# Varying an antibody against a Bacteroidales thioredoxin domain protein

The target is a thioredoxin domain-containing protein from Bacteroidales, possibly just one domain of it. The site spans strands, loops and neighboring helices, and the binder is an antibody Fv.

Target sequence: MKKVIFVLLFAAISGMTFAQKAETLVKTGMTVPDFEVKMFDGQTIQMKDLRGKVVLLNFWATWCPDCIRELARVQTDIIDRFQGKNFVFLPISRQDSYEKIKAFREKRGHTFPMGMDPDRKIYAQFATAIIPRNFIIDRDGKILYAGEGDDETSFQKLILEIEKALKTPASLKSE

Starting design: VH: QVQLVQSGAEVKKPGASVKVSCKAFGYTFTTYSMHWVRQAPGQGLEWVGWISIALGVANYAQKFQGRVTMTRDTSISTAYMELSRLRSDDTAVYYCARHDIDIQAFDIWGQGTMVTVSS VL: DIQMTQSPSSVSASVGDRVTIACRASESSIYEPNWYQQRPGKAPQLLIYAADKLQSGVPSRFSGSGSGTDFTLTINSLQPEDFATYYCQQNYNLSVTFGGGTKLEIK

Backbone model:
């Protein structure tokens, strides 16, 4: 009886450890971490290669229903809206295999670029838990916006923050 | 009609630069990457590099690092390859090729642009 | 970089013949190789993707097979329009490489 009680108390403490508080590990005003990401097309890019552009960096997964709802409107409401501007959408799927991403892309008809983070090493530089997560990066690589959630208010705020970022001249010389 | 239409033939002297254009028709330009491949007379295919149209990021074969620049203008659906400090062994037909990432293959090719470098 | 070794470098055949072209990758990749046909004076055209999948509009006499590092293109019952140069291709990790080509000539 007493030995069983100690085991149960130890298990409860371990369960509390698994329910760690979700944190965003980067702050507005910081320079975005420079990482390499392998893209679904087989290429590898570095975050620093996107200087001069406003970037919507999105972390999602094929197993995340809220993420899927958000992505379903990105082409029309963001990508097409900002076509011809110095803007790029960079989604990164965390903890998905190439094969899961391929199957999901075929099923949903996604046509935008897709970064792959199967071991969570990129995501872990930005947050401890929760997706979707969206970060807006200005032309100099500074984080202007860090947020979570997929509701209409949050999505409209992404659009407004991208518009604001695009009005700010880059400090770097473009060609 | 899905097609890629390249700029016309070029004759250059050694040390000059050339800029070849590749205009896309009949598809959404930003949903595909663009590669450049060259073929010297009587030779095989040689990859020069690629550009992600959506991201505007280019990578080049090591042989061409420092001499090639790949760009795009999404407002006119056009990709560009500029090769500088030309030598006689740069004489080749230069192709643009669309990378369909769903099949991981080059599914549409431009007609080719002959670049002749003569001393 | 993944090297693509293609053999033979040329082959002579007659209309109606069966031809097999081999391609060996120096290492395996998640991106299965592709095959392109180039007729004289023309741009290359995609024939086979993902080792064994036929591109739309390509005749069924063309087939691809193989896995790992060893791949083949087979042409059954050659037609006059099949006399061309064939290239295998690997697209992996910032690198694209083509095989040296196989020129298929009429006997």
């Amino acid at each position: 009886m007493k030995k069983v009680i100690f085991v149960l108390l130890f298990a409860a403490i371990s369960g509390m450890t698994f329910a760690q508080k979700a944190e965003t590990l980067v702050k507005t005003g910081m320079t975005v971490p420079d990482f390499e990401v392998k893209m679904f097309d087989g290429q590898t890019i570095q975050m620093k290669d996107l200087r001069g552009k406003v970037v919507l960096l999105n972390f999602w997964a094929t197993w995340c229903p809220d993420c899927i709802r958000e992505l379903a409107r990105v082409q029309t409401d963001i990508i097409d809206r900002f076509q011809g501007k110095n803007f790029v959408f960079l989604p990164i799927s965390r903890q998905d295999s190439y094969e899961k991403i391929k199957a999901f892309r075929e099923k949903r008809g996604h046509t935008f670029p897709m970064g792959m983070d199967p071991d969570r090493k990129i995501y872990a530089q930005f947050a401890t838990a929760i997706i979707p997560r969206n970060f807006i990066i200005d032309r100099d690589g500074k984080i202007l916006y860090a947020g979570e959630g997929d509701d209409e208010t949050s999505f409209q705020k992404l659009i407004l923050e991208i518009e604001k970022a695009l009005k700010t001249p880059a400090s770097l010389k473009s060609e | 009609q899905v097609q890629l239409v390249q700029s016309g033939a070029e004759v250059k002297k050694p040390g000059a630069s050339v800029k070849v254009s590749c205009k896309a028709f009949g598809y959404t330009f930003t949903t595909y990457s663009m590669h450049w491949v060259r073929q010297a007379p009587g030779q095989g295919l040689e990859w020069v590099g690629w550009i992600s149209i959506a991201l505007g990021v280019a990578n080049y074969a090591q042989k061409f690092q420092g001499r090639v620049t790949m760009t795009r203008d999404t407002s006119i659906s056009t990709a560009y390859m500029e090769l500088s400090r030309l030598r006689s062994d740069d004489t080749a037909v230069y192709y643009c090729a669309r990378h369909d990432i769903d099949i991981q293959a080059f599914d549409i090719w431009g007609q080719g642009t002959m670049v002749t470098v003569s001393s | 970089d993944i090297q693509m070794t293609q053999s033979p470098s040329s082959v002579s055949a007659s209309v109606g013949d069966r031809v097999t072209i081999a391609c060996r990758a120096s290492e395996s990749s998640i991106y299965e190789p592709n095959w392109y046909q180039q007729r004289p004076g023309k741009a290359p055209q995609l024939l086979i993707y993902a080792a064994d999948k036929l591109q739309s509009g390509v005749p069924s006499r063309f087939s691809g097979s193989g896995s790992g590092t060893d791949f083949t293109l087979t042409i059954n019952s050659l037609q006059p329009e099949d006399f061309a140069t064939y290239y295998c291709q690997q697209n992996y990790n910032l690198s694209v490489t083509f095989g040296g080509g196989t020129k298929l000539e009429i006997k």

Every structure and outcome here is a model's prediction, not an experimental measurement. Antibody residues carry H: or L: for the heavy or light chain and are numbered sequentially along each; target residues have no prefix. Each step mutates the reference, the best design so far, and is compared with it. Only improvements carry forward.

## H:Q104→T

H:Q104, in CDR-H3, hydrogen-bonds to the backbone of F40. Which way does threonine move binding?

Predicted binding deteriorates sharply, and the model cannot place the variant reliably. Threonine is also polar, but probably too short to reach that backbone.

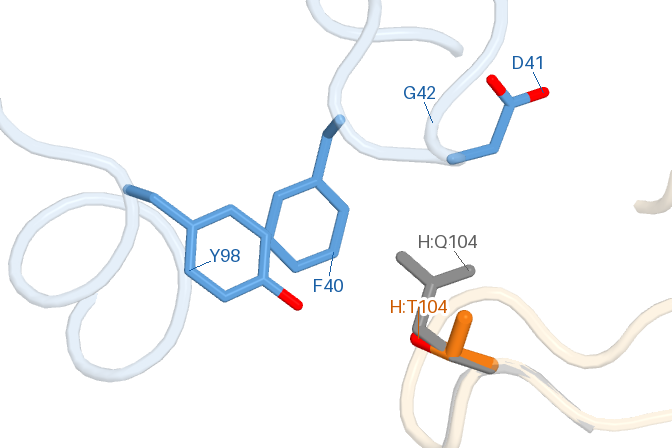
H:Q104→T is overlaid on the reference pose, with the old side chain gray, the new one orange, and target F40, D41, G42 and Y98 blue. Here and below, any dashes link polar atoms that lie close in one sampled model; some don't hold up in repeat predictions, and the text doesn't count them.

## H:H35→S

H:H35, in CDR-H1, makes no lasting contact with the target. Could serine boost binding?

No, it is predicted to reduce binding greatly, leaving the pose uncertain. Target contacts do not explain this; histidine may support the antibody's own loops.

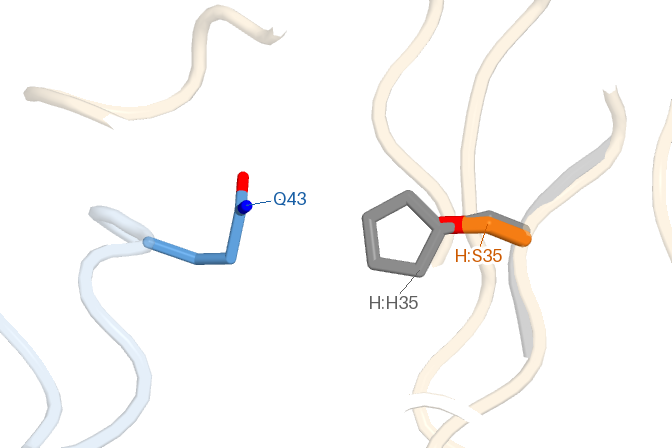
H:H35→S is shown with target Q43.

## L:Y31→L

L:Y31, in CDR-L1, hydrogen-bonds to the backbones of F40 and G42 and rests against G42 and Y98. Does leucine at least match the reference?

No, it falls far short in the prediction, with no dependable pose. Leucine lacks both the hydroxyl and the flat ring, which probably lets tyrosine combine hydrogen bonding with close packing.

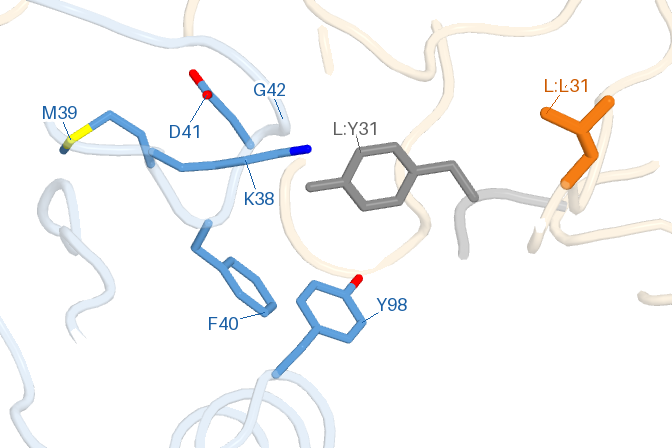
L:Y31→L is overlaid on the reference pose beside target F40, G42 and Y98.

## L:N93→F

L:N93, in CDR-L3, only grazes K38, G42 and T44. Would phenylalanine make a stronger or weaker candidate?

Much weaker, the model suggests, and no clear binding arrangement emerges. A bulky nonpolar ring may fit poorly beside this polar stretch.

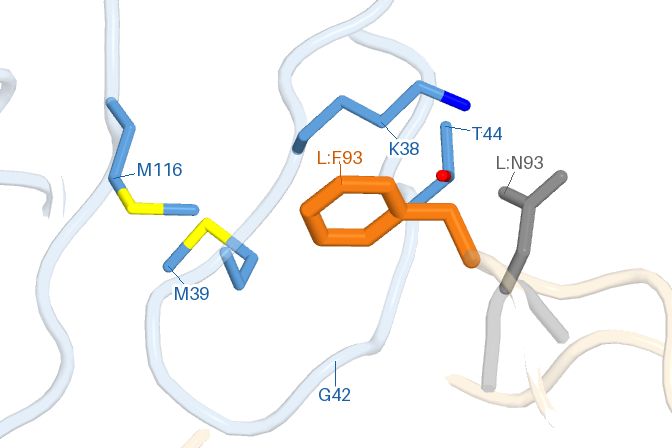
L:N93→F is shown with target K38, M39, G42, T44 and M116.

## H:L55→F

H:L55, in CDR-H2, nestles against V88 and P113. Does phenylalanine reduce binding?

Yes, computed binding drops steeply, and the variant's placement is unresolved. Both side chains are hydrophobic, so the ring's size and shape are the likely problem.

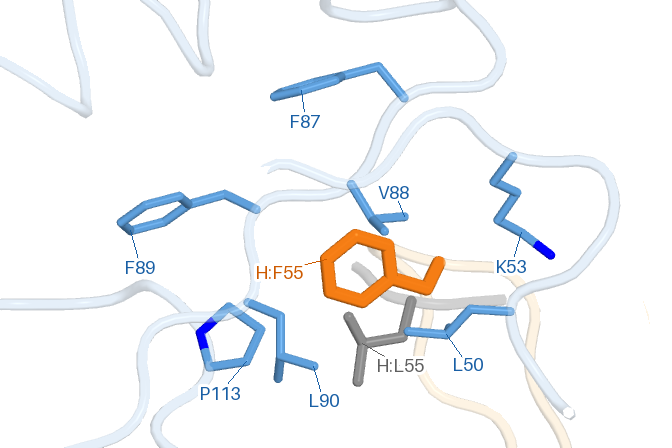
H:L55→F is overlaid on the reference pose near target L50, V88, L90 and P113.

## H:W50→L

H:W50, in CDR-H2, lies against Q43. In which direction does leucine shift binding?

Far downward, by prediction, with no trustworthy pose. Leucine probably cannot replace the broad face that tryptophan offers the target strand.

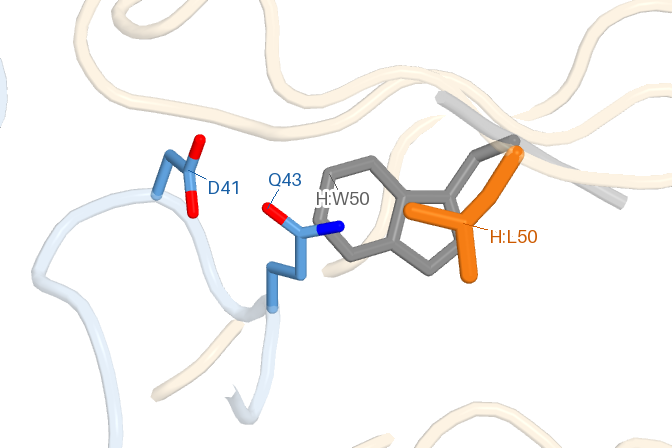
H:W50→L is shown with target D41 and Q43.

## H:D102→N

H:D102, in CDR-H3, forms a salt bridge with R105. Could asparagine strengthen binding?

Yes, predicted binding rises greatly, and this variant becomes the reference. H:N102 hydrogen-bonds to R105 and the backbone of H110. Nearby, H:Q104 gains a hydrogen bond to Y98, while H:I101 loses its packing against F40 and R105. Asparagine keeps aspartate's shape but can donate hydrogen bonds as well as accept them, which may suit this spot better than a charge does.

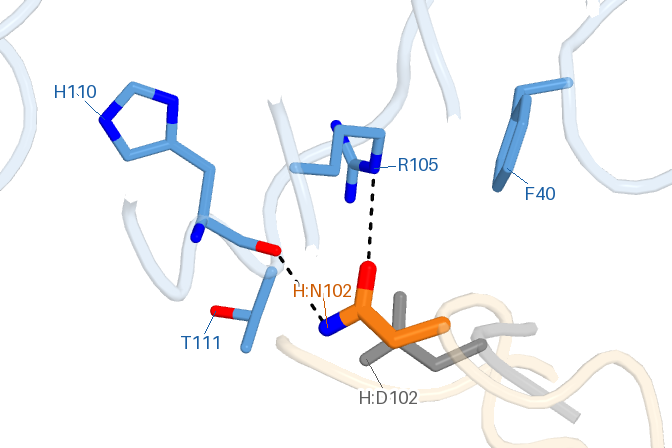
H:D102→N is shown with target F40, R105, H110 and T111.

## L:A50→P

L:A50, in CDR-L2, has no persistent target contact. Does proline clear the bar set by the reference?

No, modelled binding falls far below it, and the pose is unreliable. No direct contact accounts for this, though proline's constrained backbone may distort the loop.

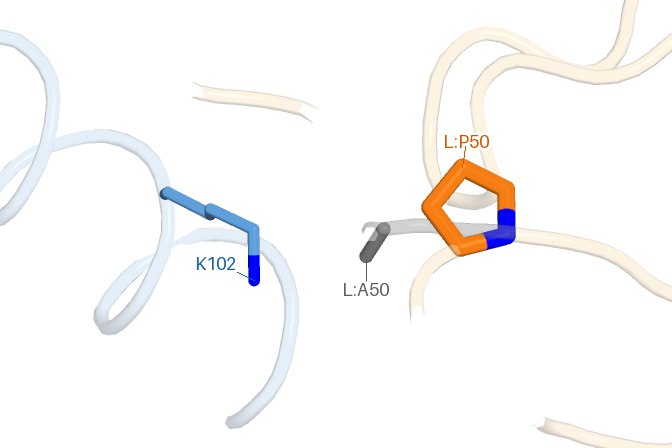
L:A50→P is shown with target K102.

## L:I30→T

L:I30, in CDR-L1, leans on Y98. Is the threonine variant a stronger or weaker candidate?

Weaker, according to the model. L:T30 still touches Y98, but a smaller, more polar side chain probably covers the ring less well.

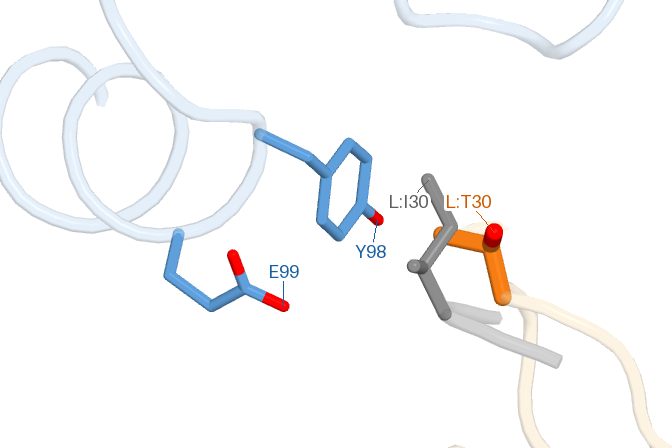
L:I30→T is shown with target Y98 and E99.

## H:N102→T

H:N102, in CDR-H3, hydrogen-bonds to R105 and the H110 backbone. Does threonine weaken binding?

Yes, the predicted loss is large, and no convincing pose remains. Removing aspartate's charge is apparently not enough: the reach and geometry of asparagine's amide seem to matter too.

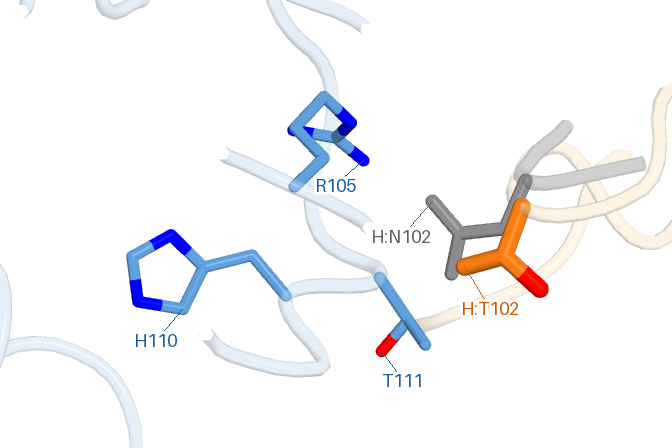
H:N102→T is shown with target R105, H110 and T111.

## H:S52→K

H:S52, in CDR-H2, just brushes Q43. How does binding change with lysine?

It is expected to deteriorate severely, and the model settles on no firm placement. There may be too little room for a long, charged side chain.

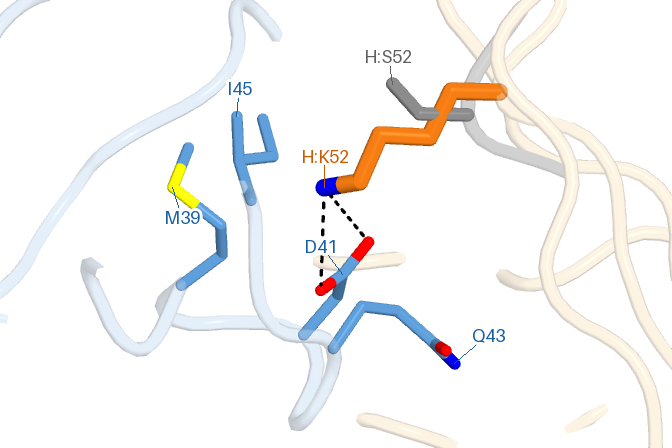
H:S52→K is shown with target M39, D41, Q43 and I45.

## H:I101→L

H:I101, in CDR-H3, sits against D41. Could leucine improve binding?

No, it lowers predicted binding. H:L101 also sits against D41, so the contacts leave the result unexplained. Isoleucine's branch near the backbone may hold the loop's shape better.

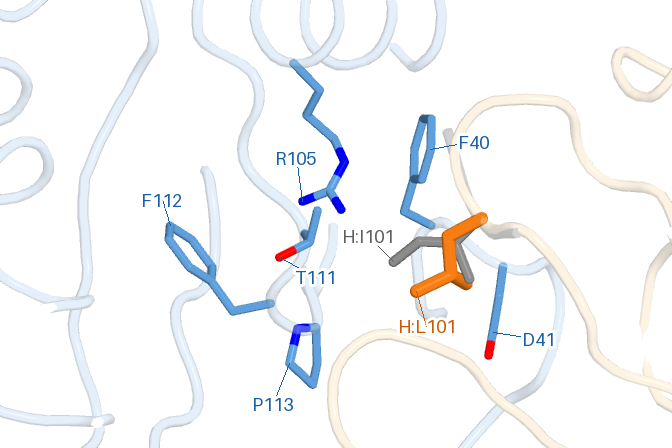
H:I101→L is shown with target F40, D41, R105 and F112.

## H:V57→K

H:V57, in CDR-H2, presses against I45 and D49, and its backbone hydrogen-bonds to Q43. Is the lysine variant at least as good as the reference?

No, it is computed to be far worse, with an uncertain pose. Lysine could in principle pair with D49, but compact nonpolar packing against I45 probably matters more.

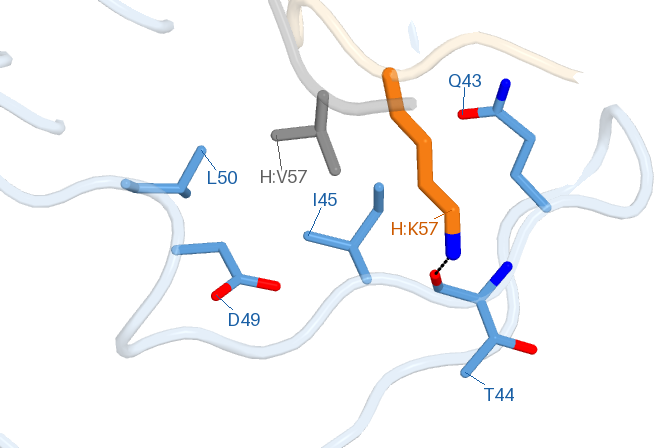
H:V57→K is shown with target Q43, I45 and D49.

## L:I30→Y

L:I30 provides CDR-L1 with a nonpolar contact to Y98. Would tyrosine make binding stronger or weaker?

Weaker, the prediction says. L:Y30 keeps contact with Y98, and L:L94 gains a backbone-to-backbone hydrogen bond with G42, so the contacts do not explain the decline. Since threonine also loses, isoleucine's intermediate size and nonpolar character may fit best.

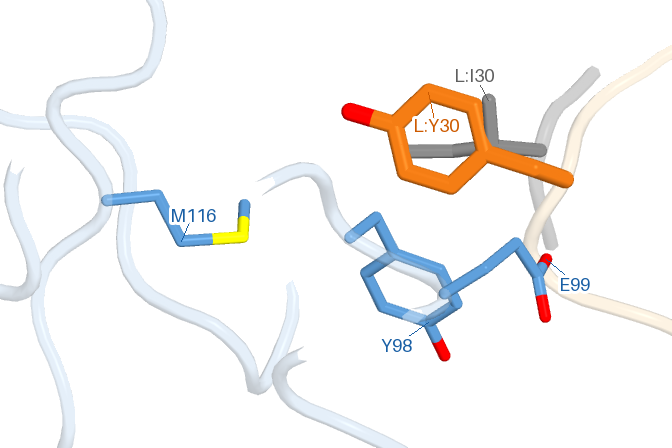
L:I30→Y is shown with target Y98, E99 and M116.

## H:S52→H

H:S52, in CDR-H2, makes only a glancing contact with Q43. Does histidine diminish binding?

Yes, modelled binding falls heavily, and the complex cannot be positioned with confidence. Histidine and lysine differ chemically but are both larger than serine, which suggests crowding.

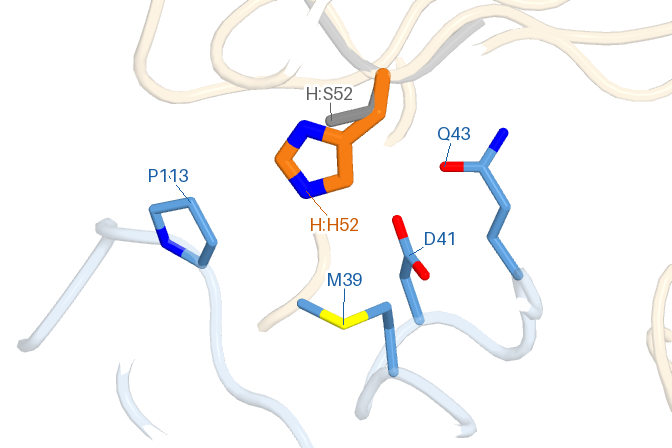
H:S52→H is shown with target M39, D41, Q43 and P113.

## H:G56→D

H:G56, in CDR-H2, scarcely reaches K53. Which way does aspartate take binding?

Upward: predicted binding improves, and the mutation joins H:D102→N in the reference. H:D56 lies against K53 and forms a salt bridge with it. The positive H:R72 now also sits near K53, but the new attraction seems to outweigh any repulsion.

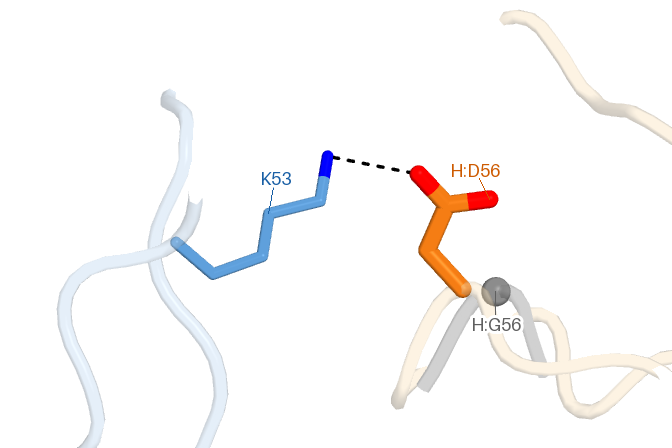
H:G56→D is shown with target K53.

## L:L94→N

L:L94, in CDR-L3, rests on T44. Could asparagine enhance binding?

Yes, computed binding improves, and this variant becomes the reference. L:N94 lies against Q43 and T44, hydrogen-bonds to both the side chain and backbone of T44, and makes a backbone-to-backbone hydrogen bond with G42. Elsewhere, L:E32 gains a salt bridge with K102. An amide probably suits this strand because it satisfies polar groups that leucine can only cover.

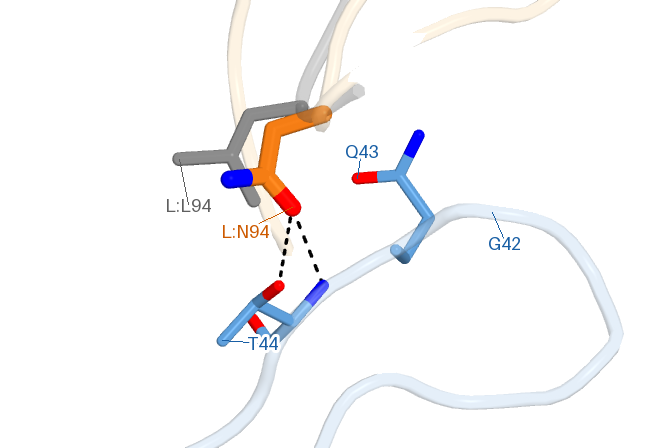
L:L94→N is shown with target G42, Q43 and T44.

## H:D102→N + H:G56→D + L:L94→N

The best design overall carries these three mutations. It is predicted to bind far better than the start, and its interface is modelled with confidence.

Final design: VH: QVQLVQSGAEVKKPGASVKVSCKAFGYTFTTYSMHWVRQAPGQGLEWVGWISIALDVANYAQKFQGRVTMTRDTSISTAYMELSRLRSDDTAVYYCARHDINIQAFDIWGQGTMVTVSS VL: DIQMTQSPSSVSASVGDRVTIACRASESSIYEPNWYQQRPGKAPQLLIYAADKLQSGVPSRFSGSGSGTDFTLTINSLQPEDFATYYCQQNYNNSVTFGGGTKLEIK

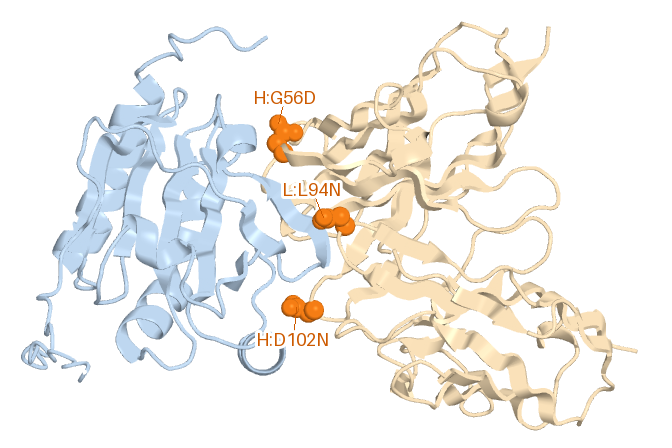
The whole final complex shows the target in pale blue and the binder in pale orange, with side chains that differ from the start as orange spheres.

## What does this target want from a binder?

The predictions favor hydrogen bonding along M39 to T44, much of it to the target's backbone. Tyrosine at L:31, glutamine at H:104 and asparagines at H:59, L:91 and L:94 supply it, while tryptophan at H:50 covers D41, Q43 and I45. Around this center, they favor asparagine at H:102 for R105 and H110, and aspartate at H:56 for K53.

At the packing positions, they prefer particular aliphatic shapes: leucine at H:55 against V88 and P113, valine at H:57 against I45, and isoleucines at L:30 and H:101 against Y98 and D41, respectively.

They disfavor bulk at H:52, lysine at H:57, the aromatic rings tried at H:55, L:30 and L:93, threonine at H:102, H:104 or L:30, and leucine in place of H:W50, L:Y31 or H:I101. They also favor keeping H:H35 and L:A50, which may shape the binding loops without steadily touching the target.